Scientist: The target is an acetyltransferase from Xenorhabdus: MKKLSHTIRKAELKDIEELILLRSRLLDDTHYCYSSHTLEEQKVWKKNYRNWLMDNLNRKEWINILVAENHNDKRLYGCVTGIIDHRAPAQDCLNGLSGWIQSMVVLPELQRSGIGTKLIQQLLMWFLTLEIKKITLQSTVNSEIFYTSVGFLKSDENTFYYMSESP

The starting design is a 67-residue minibinder: MKKIFEKVWRVNGKDKYVKVYVARFNGELIAAAFVYEKDEDGEYTEKQFELTVEEAKDEEYIKKRLQ

A model of the two together, with the target as the first chain:
Amino acid sequence: MKKLSHTIRKAELKDIEELILLRSRLLDDTHYCYSSHTLEEQKVWKKNYRNWLMDNLNRKEWINILVAENHNDKRLYGCVTGIIDHRAPAQDCLNGLSGWIQSMVVLPELQRSGIGTKLIQQLLMWFLTLEIKKITLQSTVNSEIFYTSVGFLKSDENTFYYMSESP
Amino acid sequence: MKKIFEKVWRVNGKDKYVKVYVARFNGELIAAAFVYEKDEDGEYTEKQFELTVEEAKDEEYIKKRLQ
């Protein structure tokens, strides 16, 4: 019986290349609007992400990246990113802080093992230590049931975006 | 969410500030340690790792894990 013993922990600089690989499952050759479909596009976002990780990982208190590390092979099988947004205060975020969750990936081998739930719950705990009560994310259609099952509520407001081609 | 304990331990010559929490999400108890220590520049860094509920109550286990 293969026992997949994983620990959820904060990412470290040594994880950068595996984080890039994990995130590529969302960003390379997928049908999502943020996907990259040429080798050039893929090289650019990976270079920029690598630089962003080097500049921010363990250096900025407004970012937390959690990973699922397998005890046996020490490889990463999942990740999730939490970001703190600074917004004007409102009743649901009186200190002006809200959380954003992005880049949620669990490798297929573990998608029904509860690792995704653990990643999210550990990230929510981090937000709670900072007294951040409003946490949002953008879910793919295939993931809506998962996020609802862990306690997220679907918004009744639409999201709009604008794409500029300015230099 | 409940803080189980908050302590400062000296581990391998460094002061490590340890906070351990348990929270309930969808009826399930989840635990984690948050560990703060100074880096070479004097800035505090944060580590986070999950714990079982039993591990969250076992200070010797957590201290050993910080070695």

Where do they meet?

Colleague: The binder's fourth strand pairs with a target strand at Ile8 and Lys10. Its second and third strands cover a target helix bearing Gln121, Gln122, Met125, Trp126, Leu128 and Thr129. Every structure and change in binding here is predicted, not measured.

Scientist: What does F25M+F34L do in the first round?

Colleague: It is expected to hurt badly. On the binder's second strand, Met25 loses the contact Phe25 makes with target Leu128. On the third, Phe34 rests against target Met125, Trp126 and Thr129, while leucine only grazes the last two. Thinner coverage of the helix probably costs the design, so the start remains the running best.

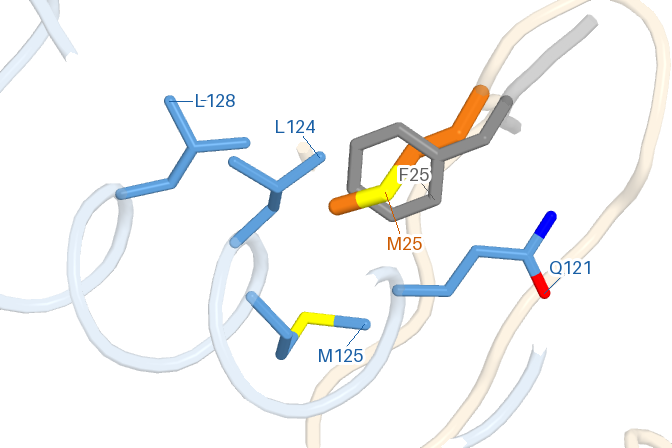
F25M beside target Gln121, Leu124, Met125 and Leu128, with the old side chain gray, the new orange and target residues blue. Throughout, dashed lines are the polar contacts of just the one model drawn; a bond that most other predictions lack is treated as absent in the text.

Scientist: And E46Y+Q48Y, on the fourth strand?

Colleague: That pair is expected to hurt greatly. Binder Glu46 forms a salt bridge with target Lys10, and binder Gln48 hydrogen-bonds to target Asn64 and Gln122. The variant has no reliable placement, so I can only infer that bulky tyrosines disrupt this polar network.

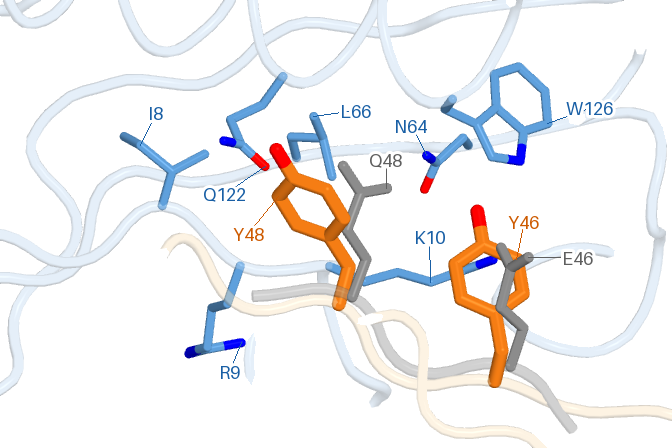
E46Y+Q48Y overlaid on the earlier pose, near target Lys10, Asn64, Gln122 and Trp126.

Scientist: What about A31V+E50M?

Colleague: It is expected to hurt severely. Binder Ala31 hydrogen-bonds through its backbone to target Gln122, while binder Glu50 pairs with target Ile8 and forms a salt bridge with Lys118. Added bulk or lost polarity might be responsible, but the new arrangement is too uncertain to tell.

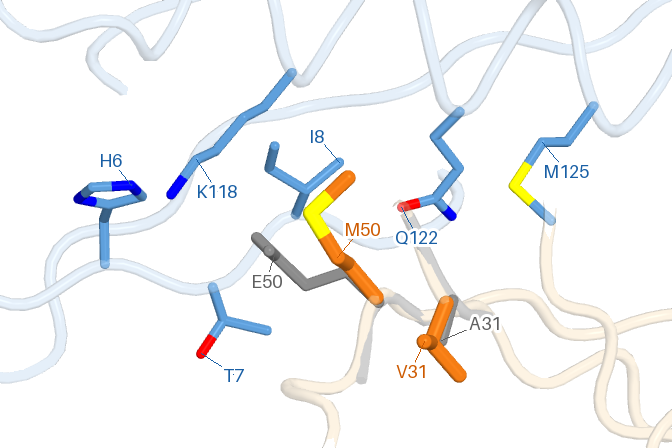
A31V+E50M near target Ile8, Lys118 and Gln122.

Scientist: How does F34N+E50Y fare?

Colleague: This too is expected to hurt greatly, and no dependable complex emerges. Asparagine removes the binder's ring from the target helix, while tyrosine may crowd the strand pairing at target Ile8.

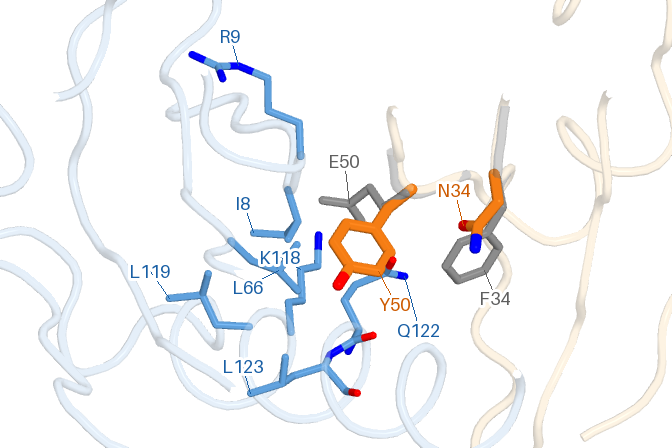
F34N+E50Y overlaid on the earlier pose, near target Ile8, Lys118 and Gln122.

Scientist: And E46Q+R65S?

Colleague: Predicted binding is about unchanged, so the start stays. Binder Gln46 gives up the salt bridge but hydrogen-bonds with target Lys10 and Trp126, which may compensate. Arg65, on the binder's second helix, only brushes target Thr7, so serine has little to lose.

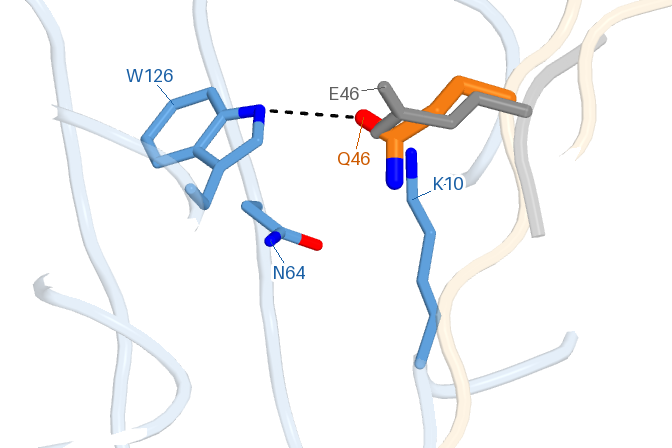
E46Q beside target Lys10, Asn64 and Trp126.

Scientist: What comes of I30V+E50N?

Colleague: It is expected to help, and becomes the running best. Binder Val30 still covers target Gln121 and Met125. Binder Asn50 keeps the hydrogen bonds to target Ile8 but drops the contacts with Thr7 and Lys118, so that salt bridge seems dispensable. Binder Ala32 and Thr52 gain contacts with target Met125 and Leu4, respectively, but they do so in the previous round too. The contacts don't clearly explain the gain.

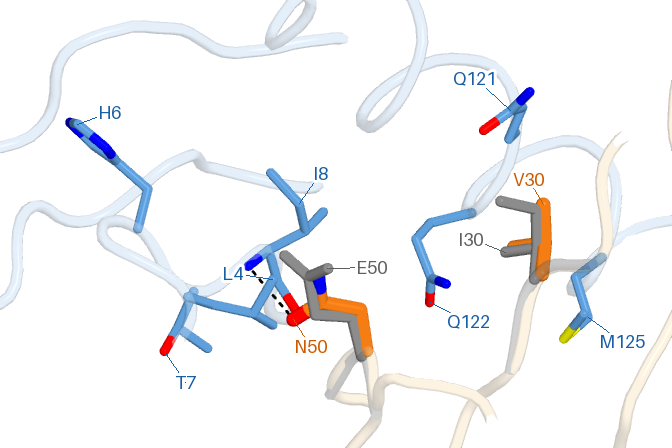
I30V+E50N near target Ile8, Gln121, Gln122 and Met125.

Scientist: With those carried forward, what does F25S+F34S do?

Colleague: It is expected to hurt badly. Both binder rings lying on the helix around target Met125 become small, polar serines. The binder has no trustworthy position, plausibly because so much hydrophobic surface disappears.

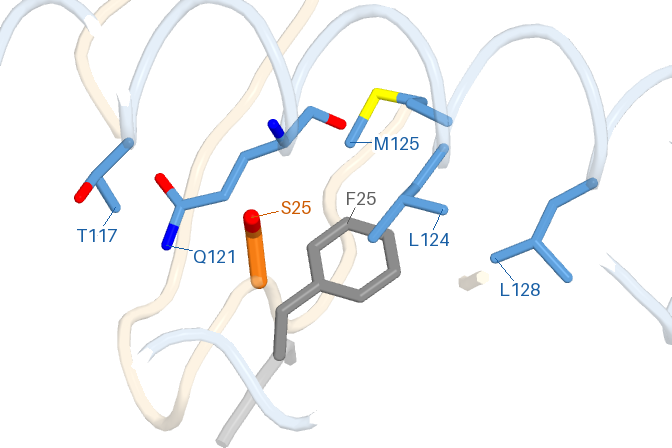
F25S overlaid on the earlier pose, near target Gln121, Leu124, Met125 and Leu128.

Scientist: And Q48S+E55I?

Colleague: Those substitutions are expected to hurt a great deal. Binder Ser48 keeps its backbone pairing with target Lys10 and a bond to Gln122, but seems too short to reach Asn64 and Leu66. Binder Ala31 also loses its bond to target Gln122, and position 55, on the binder's first helix, leaves target Met1.

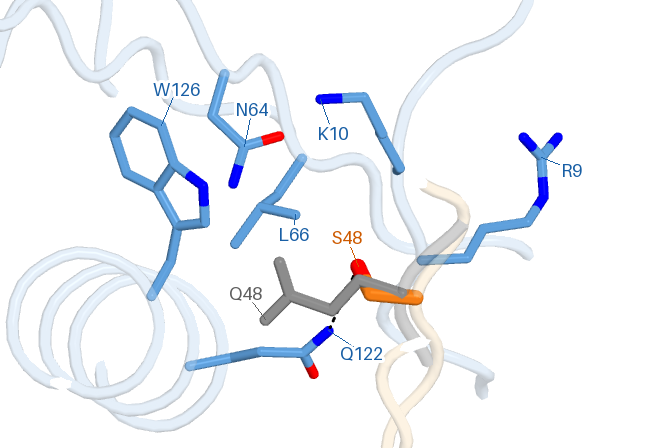
Q48S near target Lys10, Asn64, Leu66 and Gln122.

Scientist: What about K47R+N50S?

Colleague: It is expected to make little difference, and isn't kept. Binder Lys47 hardly reaches target Lys10, and arginine finds no lasting partner. Binder Ser50 reproduces asparagine's contacts with target Ile8 and Gln122, suggesting that a small polar residue suffices.

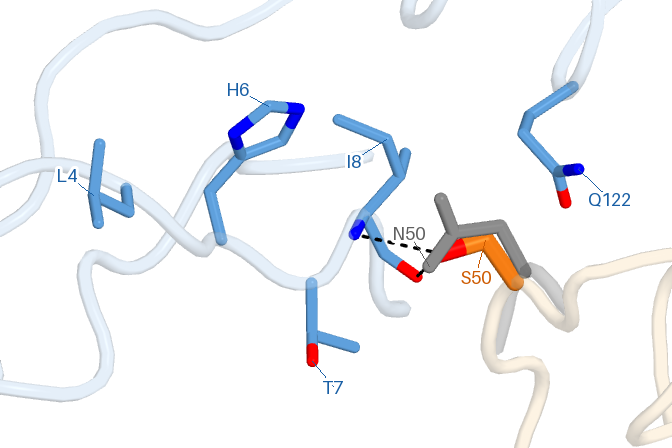
N50S beside target Thr7, Ile8 and Gln122.

Scientist: How does M1H+A23L turn out?

Colleague: Together they are expected to hurt severely. The binder's Met1 lies against target Leu128 and Thr129, and histidine gives that up. Leu23, on the second strand, meets target Met125 and Leu128 more fully than alanine, but contacts with target Val150 and Leu4 vanish elsewhere. Its bulk may change how the sheet sits.

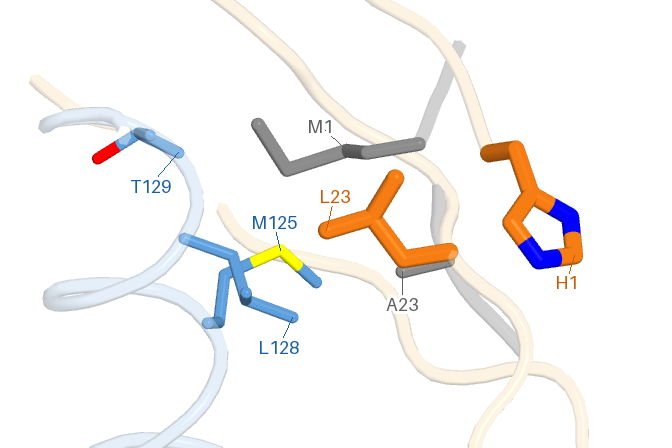
M1H+A23L near target Met125, Leu128 and Thr129.

Scientist: And E46K+D58Y?

Colleague: That is expected to hurt greatly. Binder Lys46 replaces the salt bridge to target Lys10 with glancing contacts, and the like charges probably repel. Tyr58, in a binder loop, gains a contact with target Met1, apparently too little to compensate.

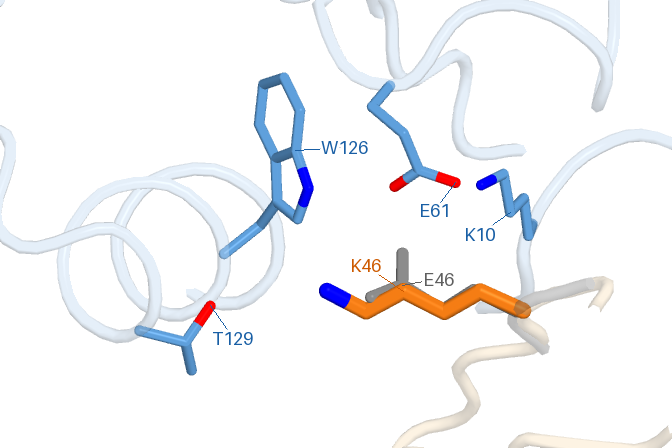
E46K near target Lys10, Glu61 and Trp126.

Scientist: What does F34Y+E54A give?

Colleague: Expected binding stays about level, and the running best stands. Binder Tyr34 preserves the ring's packing and adds a hydrogen bond to the backbone of target Trp126, while Ala54, on the binder's first helix, loses touch with target Met1. Either aromatic residue seems acceptable at 34.

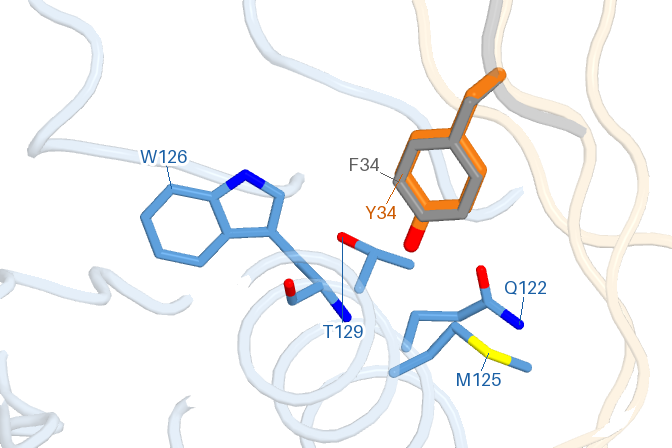
F34Y beside target Met125, Trp126 and Thr129.

Scientist: And Q48L+F49P?

Colleague: It is expected to hurt badly, with no credible bound arrangement. Leucine cannot make binder Gln48's side-chain hydrogen bonds. Proline replaces binder Phe49, which leans on target Arg9, and its constrained backbone probably distorts the pairing strand.

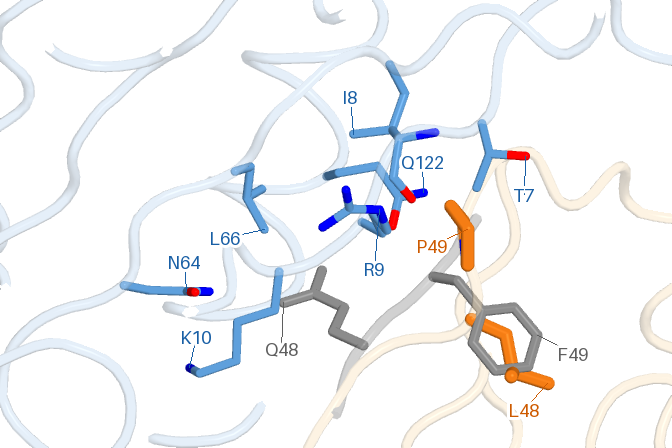
Q48L+F49P overlaid on the earlier pose, near target Arg9, Lys10, Asn64 and Gln122.

Scientist: What about Q48V+F49L, at the same positions?

Colleague: Even without proline, it is expected to hurt greatly. Binder Val48 merely rests against target Gln122, without the hydrogen bonds or the pairing to Lys10, and binder Leu49 leaves target Arg9. The whole binder shifts, suggesting that this stretch helps hold it in register.

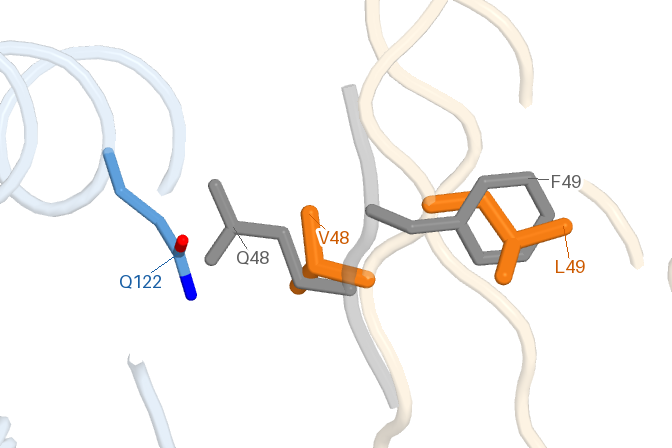
Q48V+F49L near target Gln122, with the old binder overlaid on the new pose.

Scientist: How about N26L+F34I?

Colleague: This pair is expected to hurt severely. Asn26, in a binder loop, hydrogen-bonds to the backbone of target Ser149, which leucine's side chain cannot do. Isoleucine removes the flat ring at 34. Either loss could matter, and the variant's placement is unresolved.

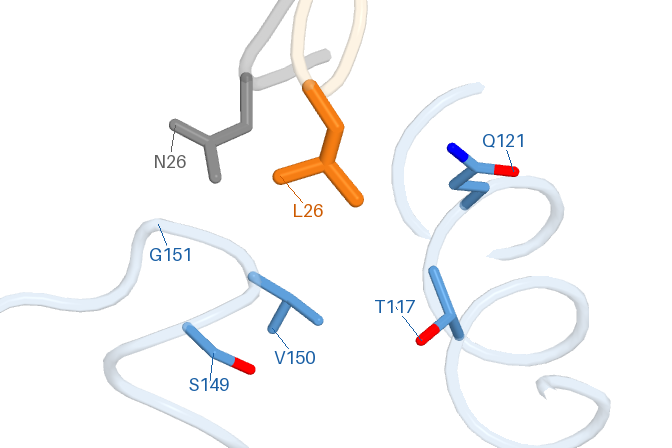
N26L near target Ser149, Val150 and Gly151.

Scientist: And F25L+Y44E?

Colleague: It is expected to help, and both substitutions are kept. On the binder's fourth strand, Tyr44 has no stable partner, whereas Glu44 forms a salt bridge with target Lys60. Binder Leu25 retains target Gln121 and Met125 but loses Leu124 and Leu128. The new charge pair is a plausible cause, though neither substitution appears alone.

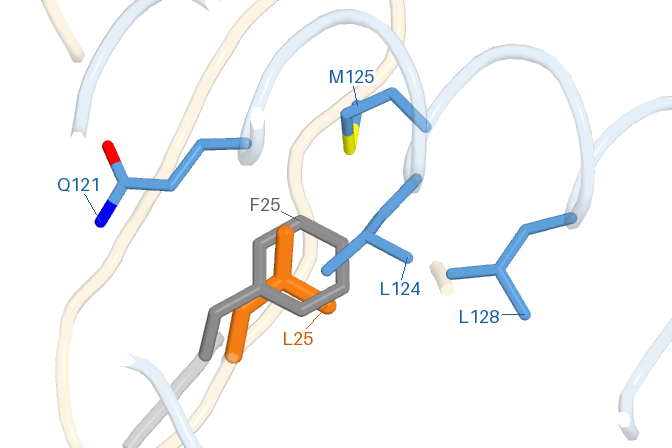
F25L beside target Gln121, Leu124, Met125 and Leu128.

Scientist: Which design is best overall?

Colleague: The one carrying F25L+I30V+Y44E+E50N, which has a confidently modelled interface and is predicted to bind better than the start: MKKIFEKVWRVNGKDKYVKVYVARLNGELVAAAFVYEKDEDGEETEKQFNLTVEEAKDEEYIKKRLQ

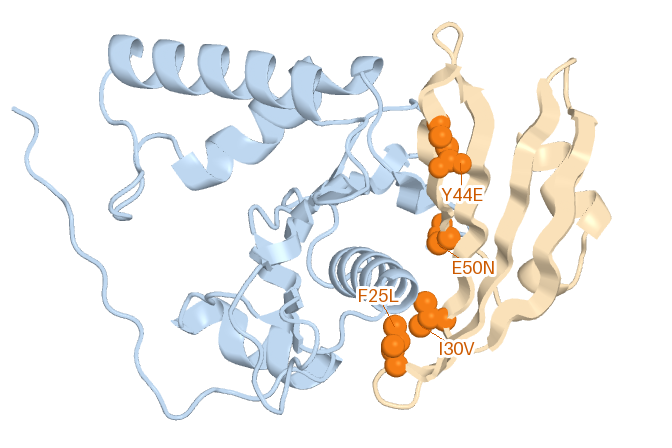
The final complex, with the target pale blue, the binder pale orange and side chains that differ from the start as orange spheres.

Scientist: So what does this target want from a binder?

Colleague: The substitutions come in pairs, so single-position preferences are inferences. Along the fourth strand, the predictions favor backbone pairing with target Ile8 and Lys10, supported by binder Gln48, Phe49 and a small polar residue at 50. They also favor glutamate or glutamine at 46 facing target Lys10, and glutamate at 44 facing target Lys60.

Over the target helix, they favor binder Met1, phenylalanine or tyrosine at 34, and hydrophobic residues at 25 and 30, where leucine and valine suffice. Alongside, binder Asn26 bonds to target Ser149.

They disfavor losing the ring at 34, replacing Gln48, a positive charge at 46, proline in the pairing strand, and extra bulk at 23, 31 or 50.